The site to be covered on this nucleoside diphosphate kinase regulator mixes greasy side chains with acidic loops and a few basic groups. A binder has to shield the nonpolar parts from water without stranding a charge or setting it against one of the same sign. The starting point is an 89-residue minibinder with three helices. All structures and outcomes here come from a prediction model, so real binding may differ.

Target sequence: MSRSSLPKRPEIHVTAGDFDRLAALADAAADAFPAIADFLADELERAQIIDAAAAKGVVQMHSTVSYRDAETGDEHTVTLVYPEEADIEAGRLSVLTPVGVALIGLRRGQTITWVTPSGKPRNLTVTKIERAQAAA

Starting binder: MDEEFKEFLEKVLERVKKFKEEVLELEKRREKIKDSLLAVFKFEFDYYYLYESIKLLKEGNPEFEKELEEIKDEVKKFYKKFKKILRKQ

Here is the predicted structure of the unmutated complex.
């Protein structure tokens, strides 16, 4: 990430377990997908490590997240997953996507700017966070 | 004004062609990729890019909604084909 006159992104919060796995993922993807891997790595460098109790109300891996697009007002709901679990048609969004990296570690009410495929910035606001359902 | 739309649409159509070709090549060669995280991720990311791109193209362009919906449905068919190929591996 280059330094610029853009507003600073909000602090993100990640459990130690997810931090380690996400860091390993960024490392594994660095060669083949450098742009998104660098984005994830940069987010992790500025993350605050929190324990599991403090993760309540924070977007974590396997959280189901609702967010609102500020431009259109549309609300979207996705479950944030690791890449091997992805299926956007089923609502499972890979963390290794611009929106996925933008969402990890946010709290309800936080807004973040991401760059769409067209190159234009957009604001997303987290409106709801649901805990991942434990596998039965 | 429409130049930005045309440039983005052309880029998206090119990537649609590539995505379809790659799925068909995966099927033809019977290449096993299920255990390659990066190979599987490439197809998932390419579909994600198209999924989001088509949504963006439809915003503010109601005169193209029918065409873009047809493209969306076609790309989705190929994504489903990709997922089916993976299930068989």
């Amino acid at each position: 990430m280059s330094r610029s006159s853009l507003p600073k992104r909000p602090e993100i919060h990640v459990t130690a377990g997810d931090f380690d796995r996400l860091a390993a993922l960024a490392d594994a993807a660095a060669d083949a997908f450098p742009a998104i891997a660098d984005f994830l790595a940069d987010e992790l460098e500025r993350a605050q490590i929190i324990d599991a109790a403090a993760a309540k109300g924070v977007v974590q891996m396997h959280s189901t997240v609702s967010y609102r697009d500020a431009e259109t007002g549309d609300e979207h709901t996705v479950t944030l997953v690791y890449p091997e679990e992805a299926d956007i048609e089923a609502g499972r969004l890979s963390v290794l996507t611009p929106v996925g990296v933008a969402l990890i570690g946010l709290r309800r009410g936080q807004t973040i700017t991401w760059v769409t495929p067209s190159g234009k910035p957009r604001n997303l606001t987290v409106t709801k966070i649901e805990r991942a359902q434990a596998a039965a | 004004m429409d130049e930005e739309f045309k440039e983005f649409l052309e880029k998206v159509l090119e990537r649609v062609k590539k995505f379809k070709e790659e799925v068909l090549e995966l099927e033809k060669r019977r290449e096993k990729i299920k255990d390659s995280l990066l190979a599987v991720f490439k197809f998932e990311f390419d579909y994600y890019y198209l999924y989001e791109s088509i949504k963006l193209l439809k915003e503010g362009n109601p005169e193209f909604e029918k065409e873009l919906e047809e493209i969306k449905d076609e790309v989705k068919k190929f994504y489903k084909k990709f997922k089916k190929i993976l299930r068989k591996q």

Round 1 tries E59V+Y79Q. The binder's Glu59, in a loop, touches the target's Thr72 and pairs with its Arg122, while Tyr79, on helix 3, rests on the target's Asp87 and Glu89. Predicted affinity is far lower, and no reliable pose emerges. Losing the salt bridge, the aromatic ring or both could be responsible.

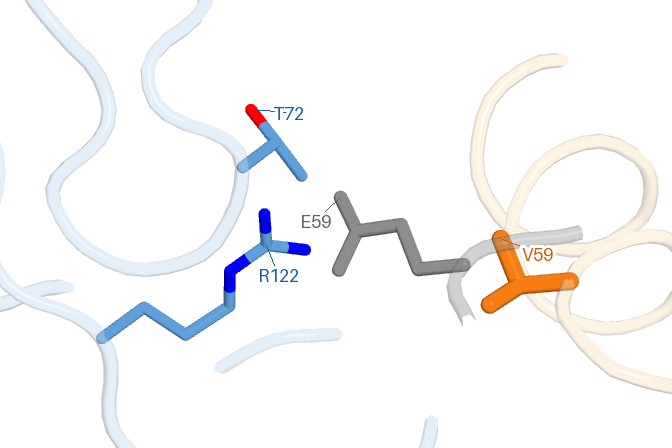
E59V beside target Thr72 and Arg122, with the old side chain gray, the new one orange and target residues blue. These views use one predicted model apiece and draw its polar contacts as dashes; the description keeps to bonds found in a majority of the models.

Round 2 is F8N+Y47F. Phe8, on helix 1, lies against target Pro117 and Ser118. Tyr47, on helix 2, contacts target Ile88 and Glu89, hydrogen bonding to the latter. Computed binding drops sharply, again without a trustworthy pose. One mutation removes a hydrophobic ring and the other a bonding hydroxyl, and their costs cannot be separated.

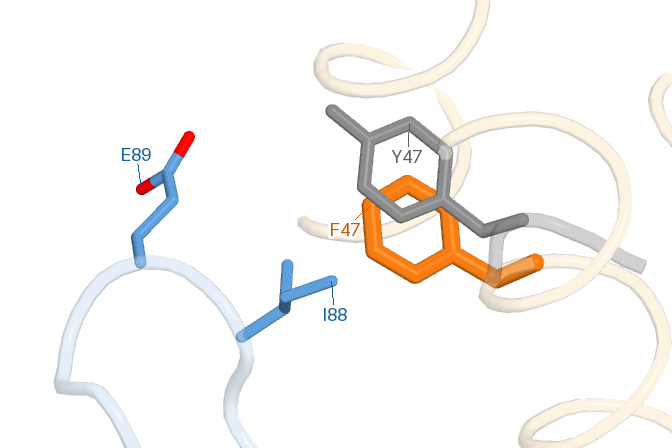
Y47F with target Ile88 and Glu89.

In round 3, D35G+Y49W changes a loop aspartate with no steady target contact and a helix 2 tyrosine resting on target Pro117. This is a better predicted binder and becomes the incumbent. Trp49 stays on the proline, and Gly35 makes no lasting contact. A broader ring or a more accommodating loop might help, but the contacts do not settle it.

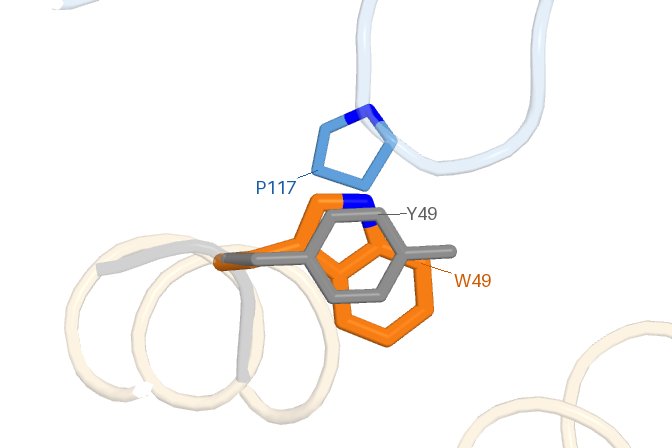
Y49W next to target Pro117.

Round 4 brings I71F+K76E to helix 3, where Ile71 has no regular target partner and Lys76 forms a salt bridge with target Glu89. Computed binding goes down. Phe71 gains no contact, and Glu76 puts a negative charge beside Glu89. Repulsion is the likely cost, though the bulkier Phe71 could also disturb the fold.

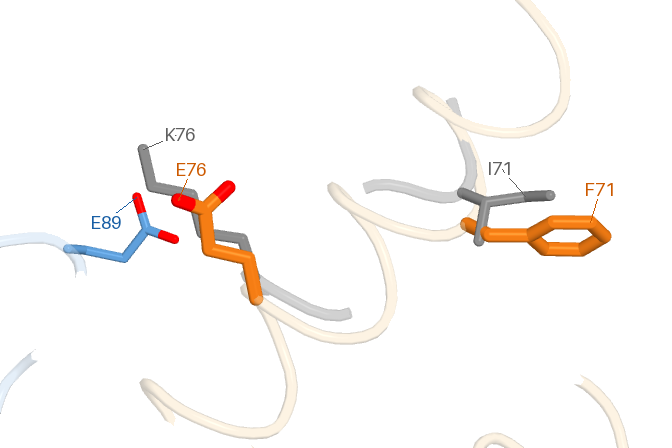
K76E and I71F, shown with target Glu89.

Round 5 tests W49I+Y51R on helix 2, replacing the rings that touch target Pro117 and Ile88, respectively. Predicted affinity is higher, so both mutations are kept. Ile49 still covers the proline. Arg51 lies along Ile88, hydrogen bonds to its backbone and forms a salt bridge with target Glu89. A long cation plausibly suits this acidic loop, although Ile49 may share the credit.

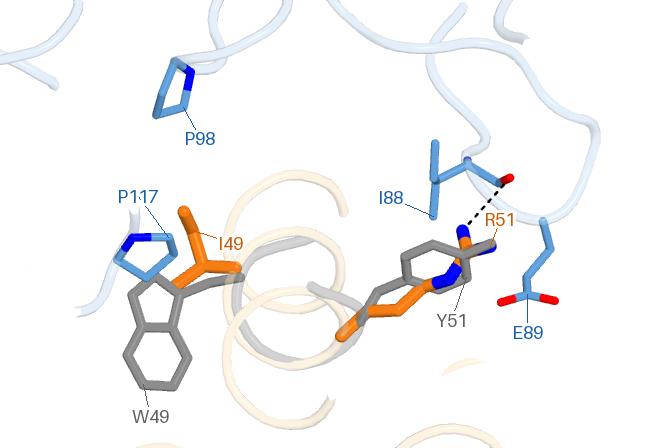
Y51R and W49I among target Ile88, Glu89, Pro98 and Pro117.

Round 6, E44I+L56I, stays on helix 2. Glu44 touches target Ala86, and Leu56 sits on target Thr116 and Pro117. The result is a poorer predicted binder. Ile44 only grazes the target's Pro83 and Ala86, while Ile56 keeps the leucine's partners. Side chains that branch near the backbone may reach less well or suit the helix less.

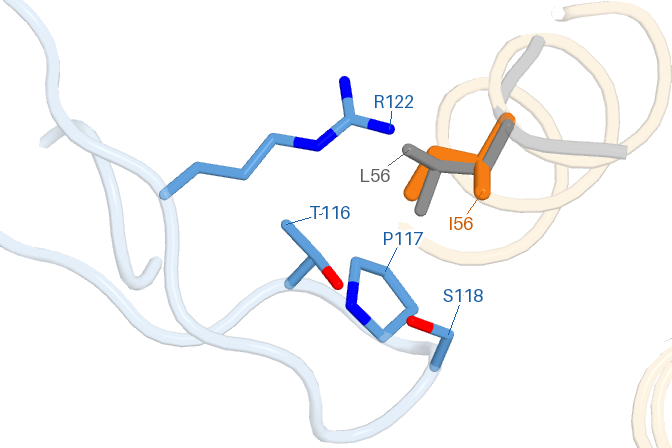
L56I near target Thr116, Pro117, Ser118 and Arg122.

Round 7 makes F45L+Y79N. Phe45, on helix 2, spans target Phe33 and Thr97, and Tyr79 now hydrogen bonds to target Asp87 while leaning on Glu89. Computed binding falls a long way. Leu45 keeps Phe33 but loses Thr97, and Asn79 hardly reaches Glu89. Both replacements are probably too small for the space they inherit.

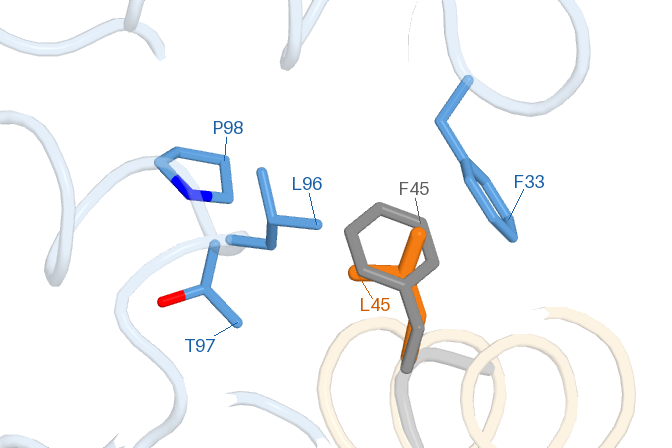
F45L with target Phe33, Leu96, Thr97 and Pro98.

Round 8 combines F45N+R51Y, changing the same phenylalanine and the arginine bonded to target Ile88 and Glu89. Predicted affinity is much lower. Asn45 merely brushes target Phe33, and Tyr51 touches Ile88 and Glu89 without the hydrogen bond or salt bridge. The likely penalty is lost nonpolar cover together with lost charge pairing.

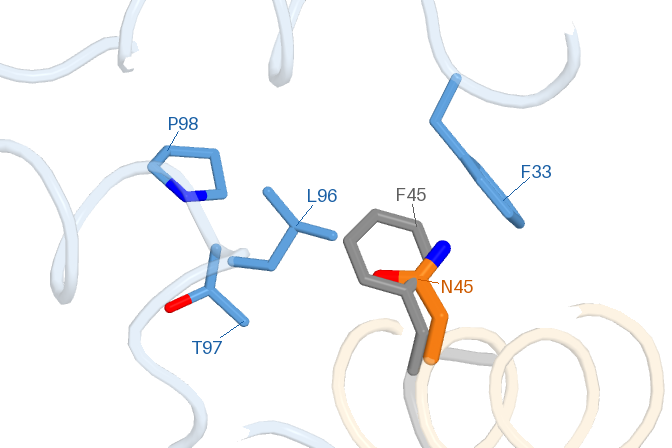
F45N with target Phe33, Leu96, Thr97 and Pro98.

Round 9 is L37I+E59D. Leu37, early in helix 2, touches target Glu84. Glu59 contacts target Thr72 and pairs with Arg122, but also sits near the target's acidic Asp69 and Asp74. Computed binding is essentially unchanged, and the incumbent stays. Ile37 keeps its partner. The shorter Asp59 holds the salt bridge while leaving both Thr72 and the acids, perhaps an even trade.

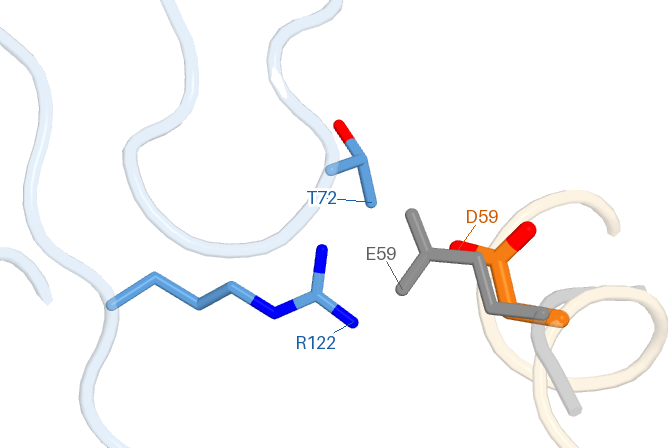
E59D beside target Thr72 and Arg122.

Round 10 pairs L38I+E59I. Leu38, on helix 2, only skims target Ala28, Ala29 and Phe33, and Glu59 still pairs with target Arg122. Predicted affinity is lower. Ile38 settles against Ala29 and Phe33, but Ile59 retains only target Thr72. The added packing seems not to repay the missing salt bridge.

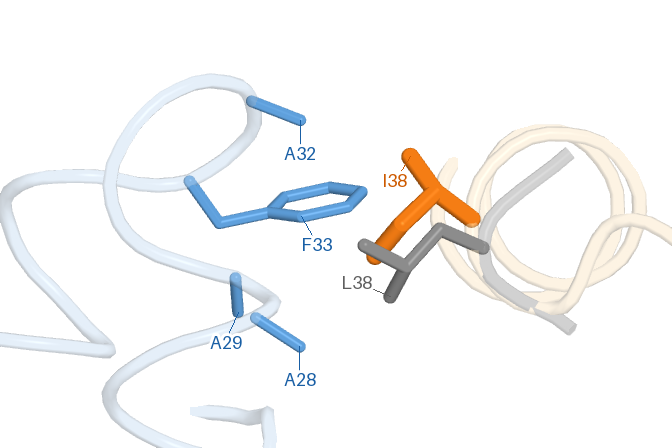
L38I facing target Ala28, Ala29, Ala32 and Phe33.

In round 11, F8L+Y48F alters the ring on target Pro117 and Ser118 and a helix 2 tyrosine touching target Ile88, Leu93 and Thr97. Computed binding goes down. Leu8 loses steady contact. Phe48 leaves Ile88, keeps its other partners and adds the target's Pro98, Val99 and Trp114. That looks a good hydrophobic fit, so suspicion falls on position 8.

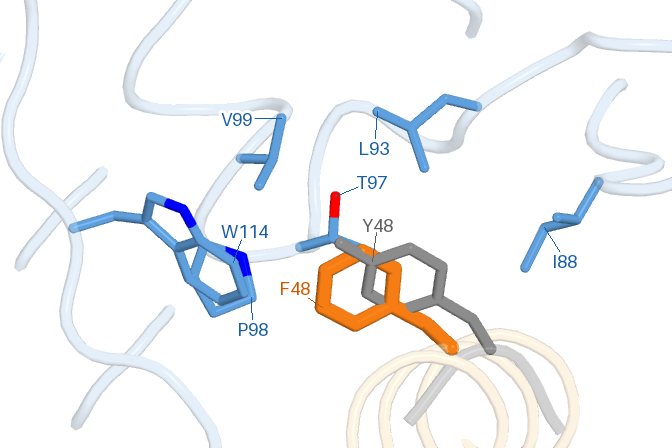
Y48F amid target Ile88, Leu93, Thr97, Pro98, Val99 and Trp114.

Round 12 tries E4K+Y48F, changing that tyrosine along with Glu4, which forms a salt bridge from helix 1 to target Lys120. The pair gives a poorer predicted binder. Phe48 finds the same hydrophobic neighbors, but Lys4 has no steady partner. Turning an attraction into a possible repulsion may outweigh any gain.

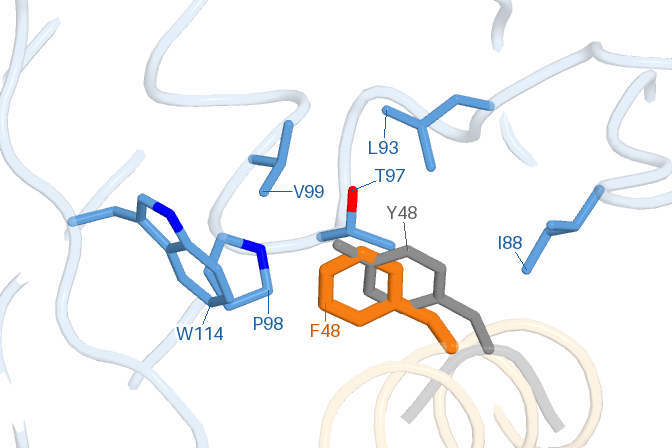
Y48F with target Leu93, Thr97, Pro98, Val99 and Trp114.

Round 13 is F41I+Y48F. Besides Tyr48, it changes Phe41 on helix 2, which contacts target Phe33, Pro83, Ala86, Ser94 and Leu96. Computed binding goes up, making this the incumbent. Ile41 keeps the nonpolar Phe33, Pro83 and Leu96, and Phe48 again reaches target Pro98, Val99 and Trp114. The binder's Val40 now meets Pro83 and its Phe45 meets Pro98. A smaller side chain and one less hydroxyl may let the helix seat better, though neither mutation is tested alone.

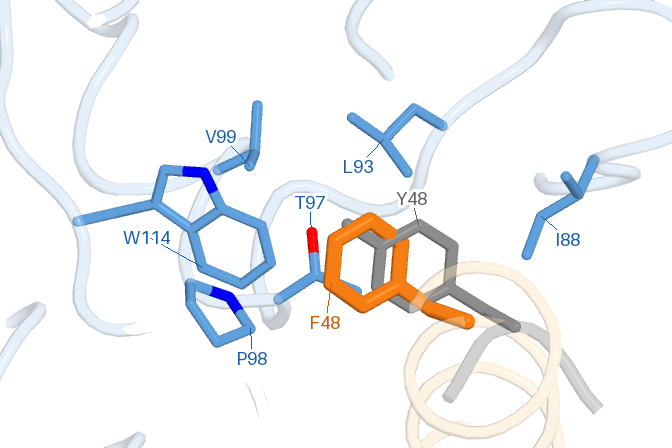
Y48F against target Leu93, Thr97, Pro98, Val99 and Trp114.

Round 14, I41F+Y47N, replaces the isoleucine on target Phe33, Pro83 and Leu96 and the tyrosine bonded to target Glu89. Predicted affinity plunges, and the binder cannot be placed with confidence. Earlier incumbents tolerate Phe41, so losing Tyr47 is the likelier cause, which would also fit round 2.

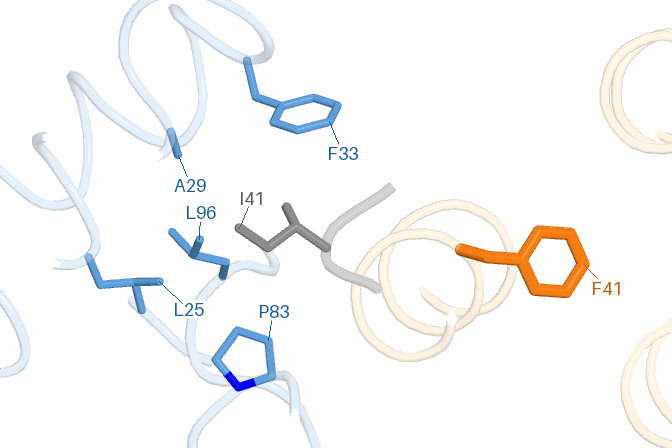
I41F laid onto the earlier design's pose, with target Leu25, Ala29, Phe33, Pro83 and Leu96.

Round 15 makes V40I+L86R. Val40, on helix 2, touches target Pro83, while the binder's Leu86, on helix 3, has no steady contact. Computed binding hardly moves, and neither mutation is kept. Ile40 adds target Glu84, and Arg86 hydrogen bonds to that residue's backbone. These additions may be too exposed to water to matter.

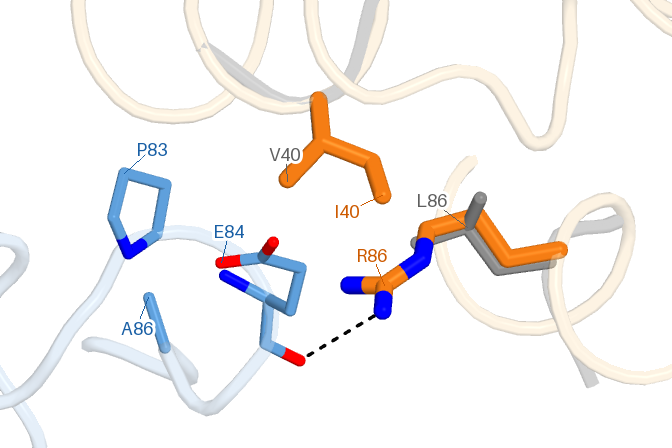
V40I and L86R near target Pro83, Glu84 and Ala86.

Round 16 tests V40L+K55P, changing the valine on Pro83 and a helix 2 lysine that hydrogen bonds to target His76. Predicted affinity is about the same, so the incumbent remains. Leu40 shifts to target Glu84, and Pro55 loses touch with the target. That bond appears dispensable, and proline may be tolerated because the helix is nearly at its end.

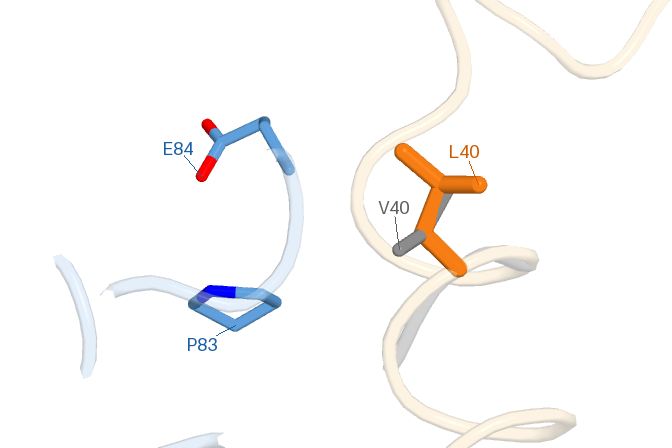
V40L with target Pro83 and Glu84.

Round 17 is E59R+Y79R. Glu59 pairs with target Arg122, and Tyr79 now hydrogen bonds to the backbone of target Ile88 while resting on Glu89. This is a much poorer predicted binder. Arg59 touches target Thr72 but faces Arg122 with a like charge. Arg79 forms a salt bridge with target Asp87, which apparently cannot offset that repulsion, the lost ring or both.

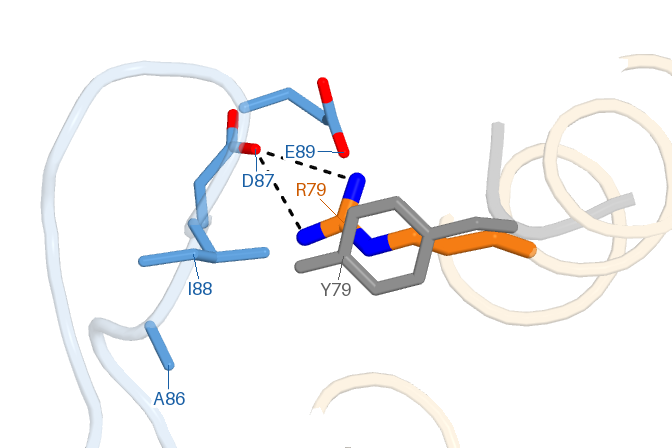
Y79R beside target Ala86, Asp87, Ile88 and Glu89.

The best design overall comes from round 13 and carries D35G+F41I+Y48F+Y49I+Y51R relative to the start. It is a far better predicted binder, with a confidently modelled interface.

Its sequence: MDEEFKEFLEKVLERVKKFKEEVLELEKRREKIKGSLLAVIKFEFDYFILRESIKLLKEGNPEFEKELEEIKDEVKKFYKKFKKILRKQ

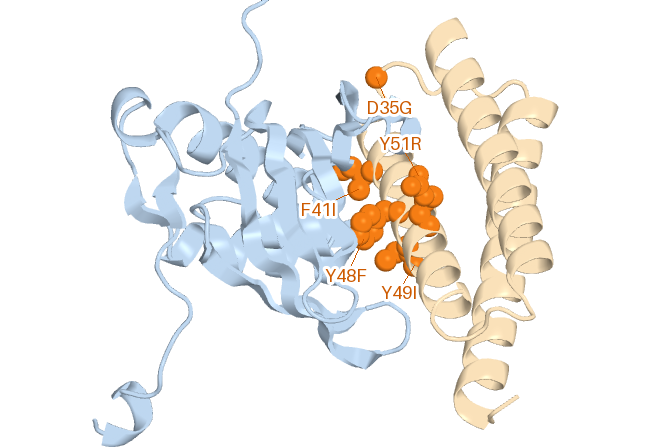
The final complex, with the target pale blue, the binder pale orange and side chains that differ from the start as orange spheres.

The predictions favor a hydrophobic face on helix 2. That means a compact Ile41 against the target's Phe33, Pro83 and Leu96, a full aromatic ring at 45 over its Thr97 and Pro98, and Phe48 among its Leu93, Val99 and Trp114. The target's Pro117 is covered by the binder's Phe8, Ile49 and Leu56.

Around that core, they favor matched polar groups. The target's Ile88 and Glu89 are best met by the binder's Tyr47 and Tyr79, with positive charge at 51 and 76. An acid at binder position 59, either Glu or Asp, suits target Arg122. Binder positions 37, 40, 55 and 86 look more forgiving.

Since the mutations come in pairs, the warnings are inferences: avoid shrinking the rings at 8 and 45, replacing either of those tyrosines, removing the acid at 59, or reversing the charge at 4 or 76.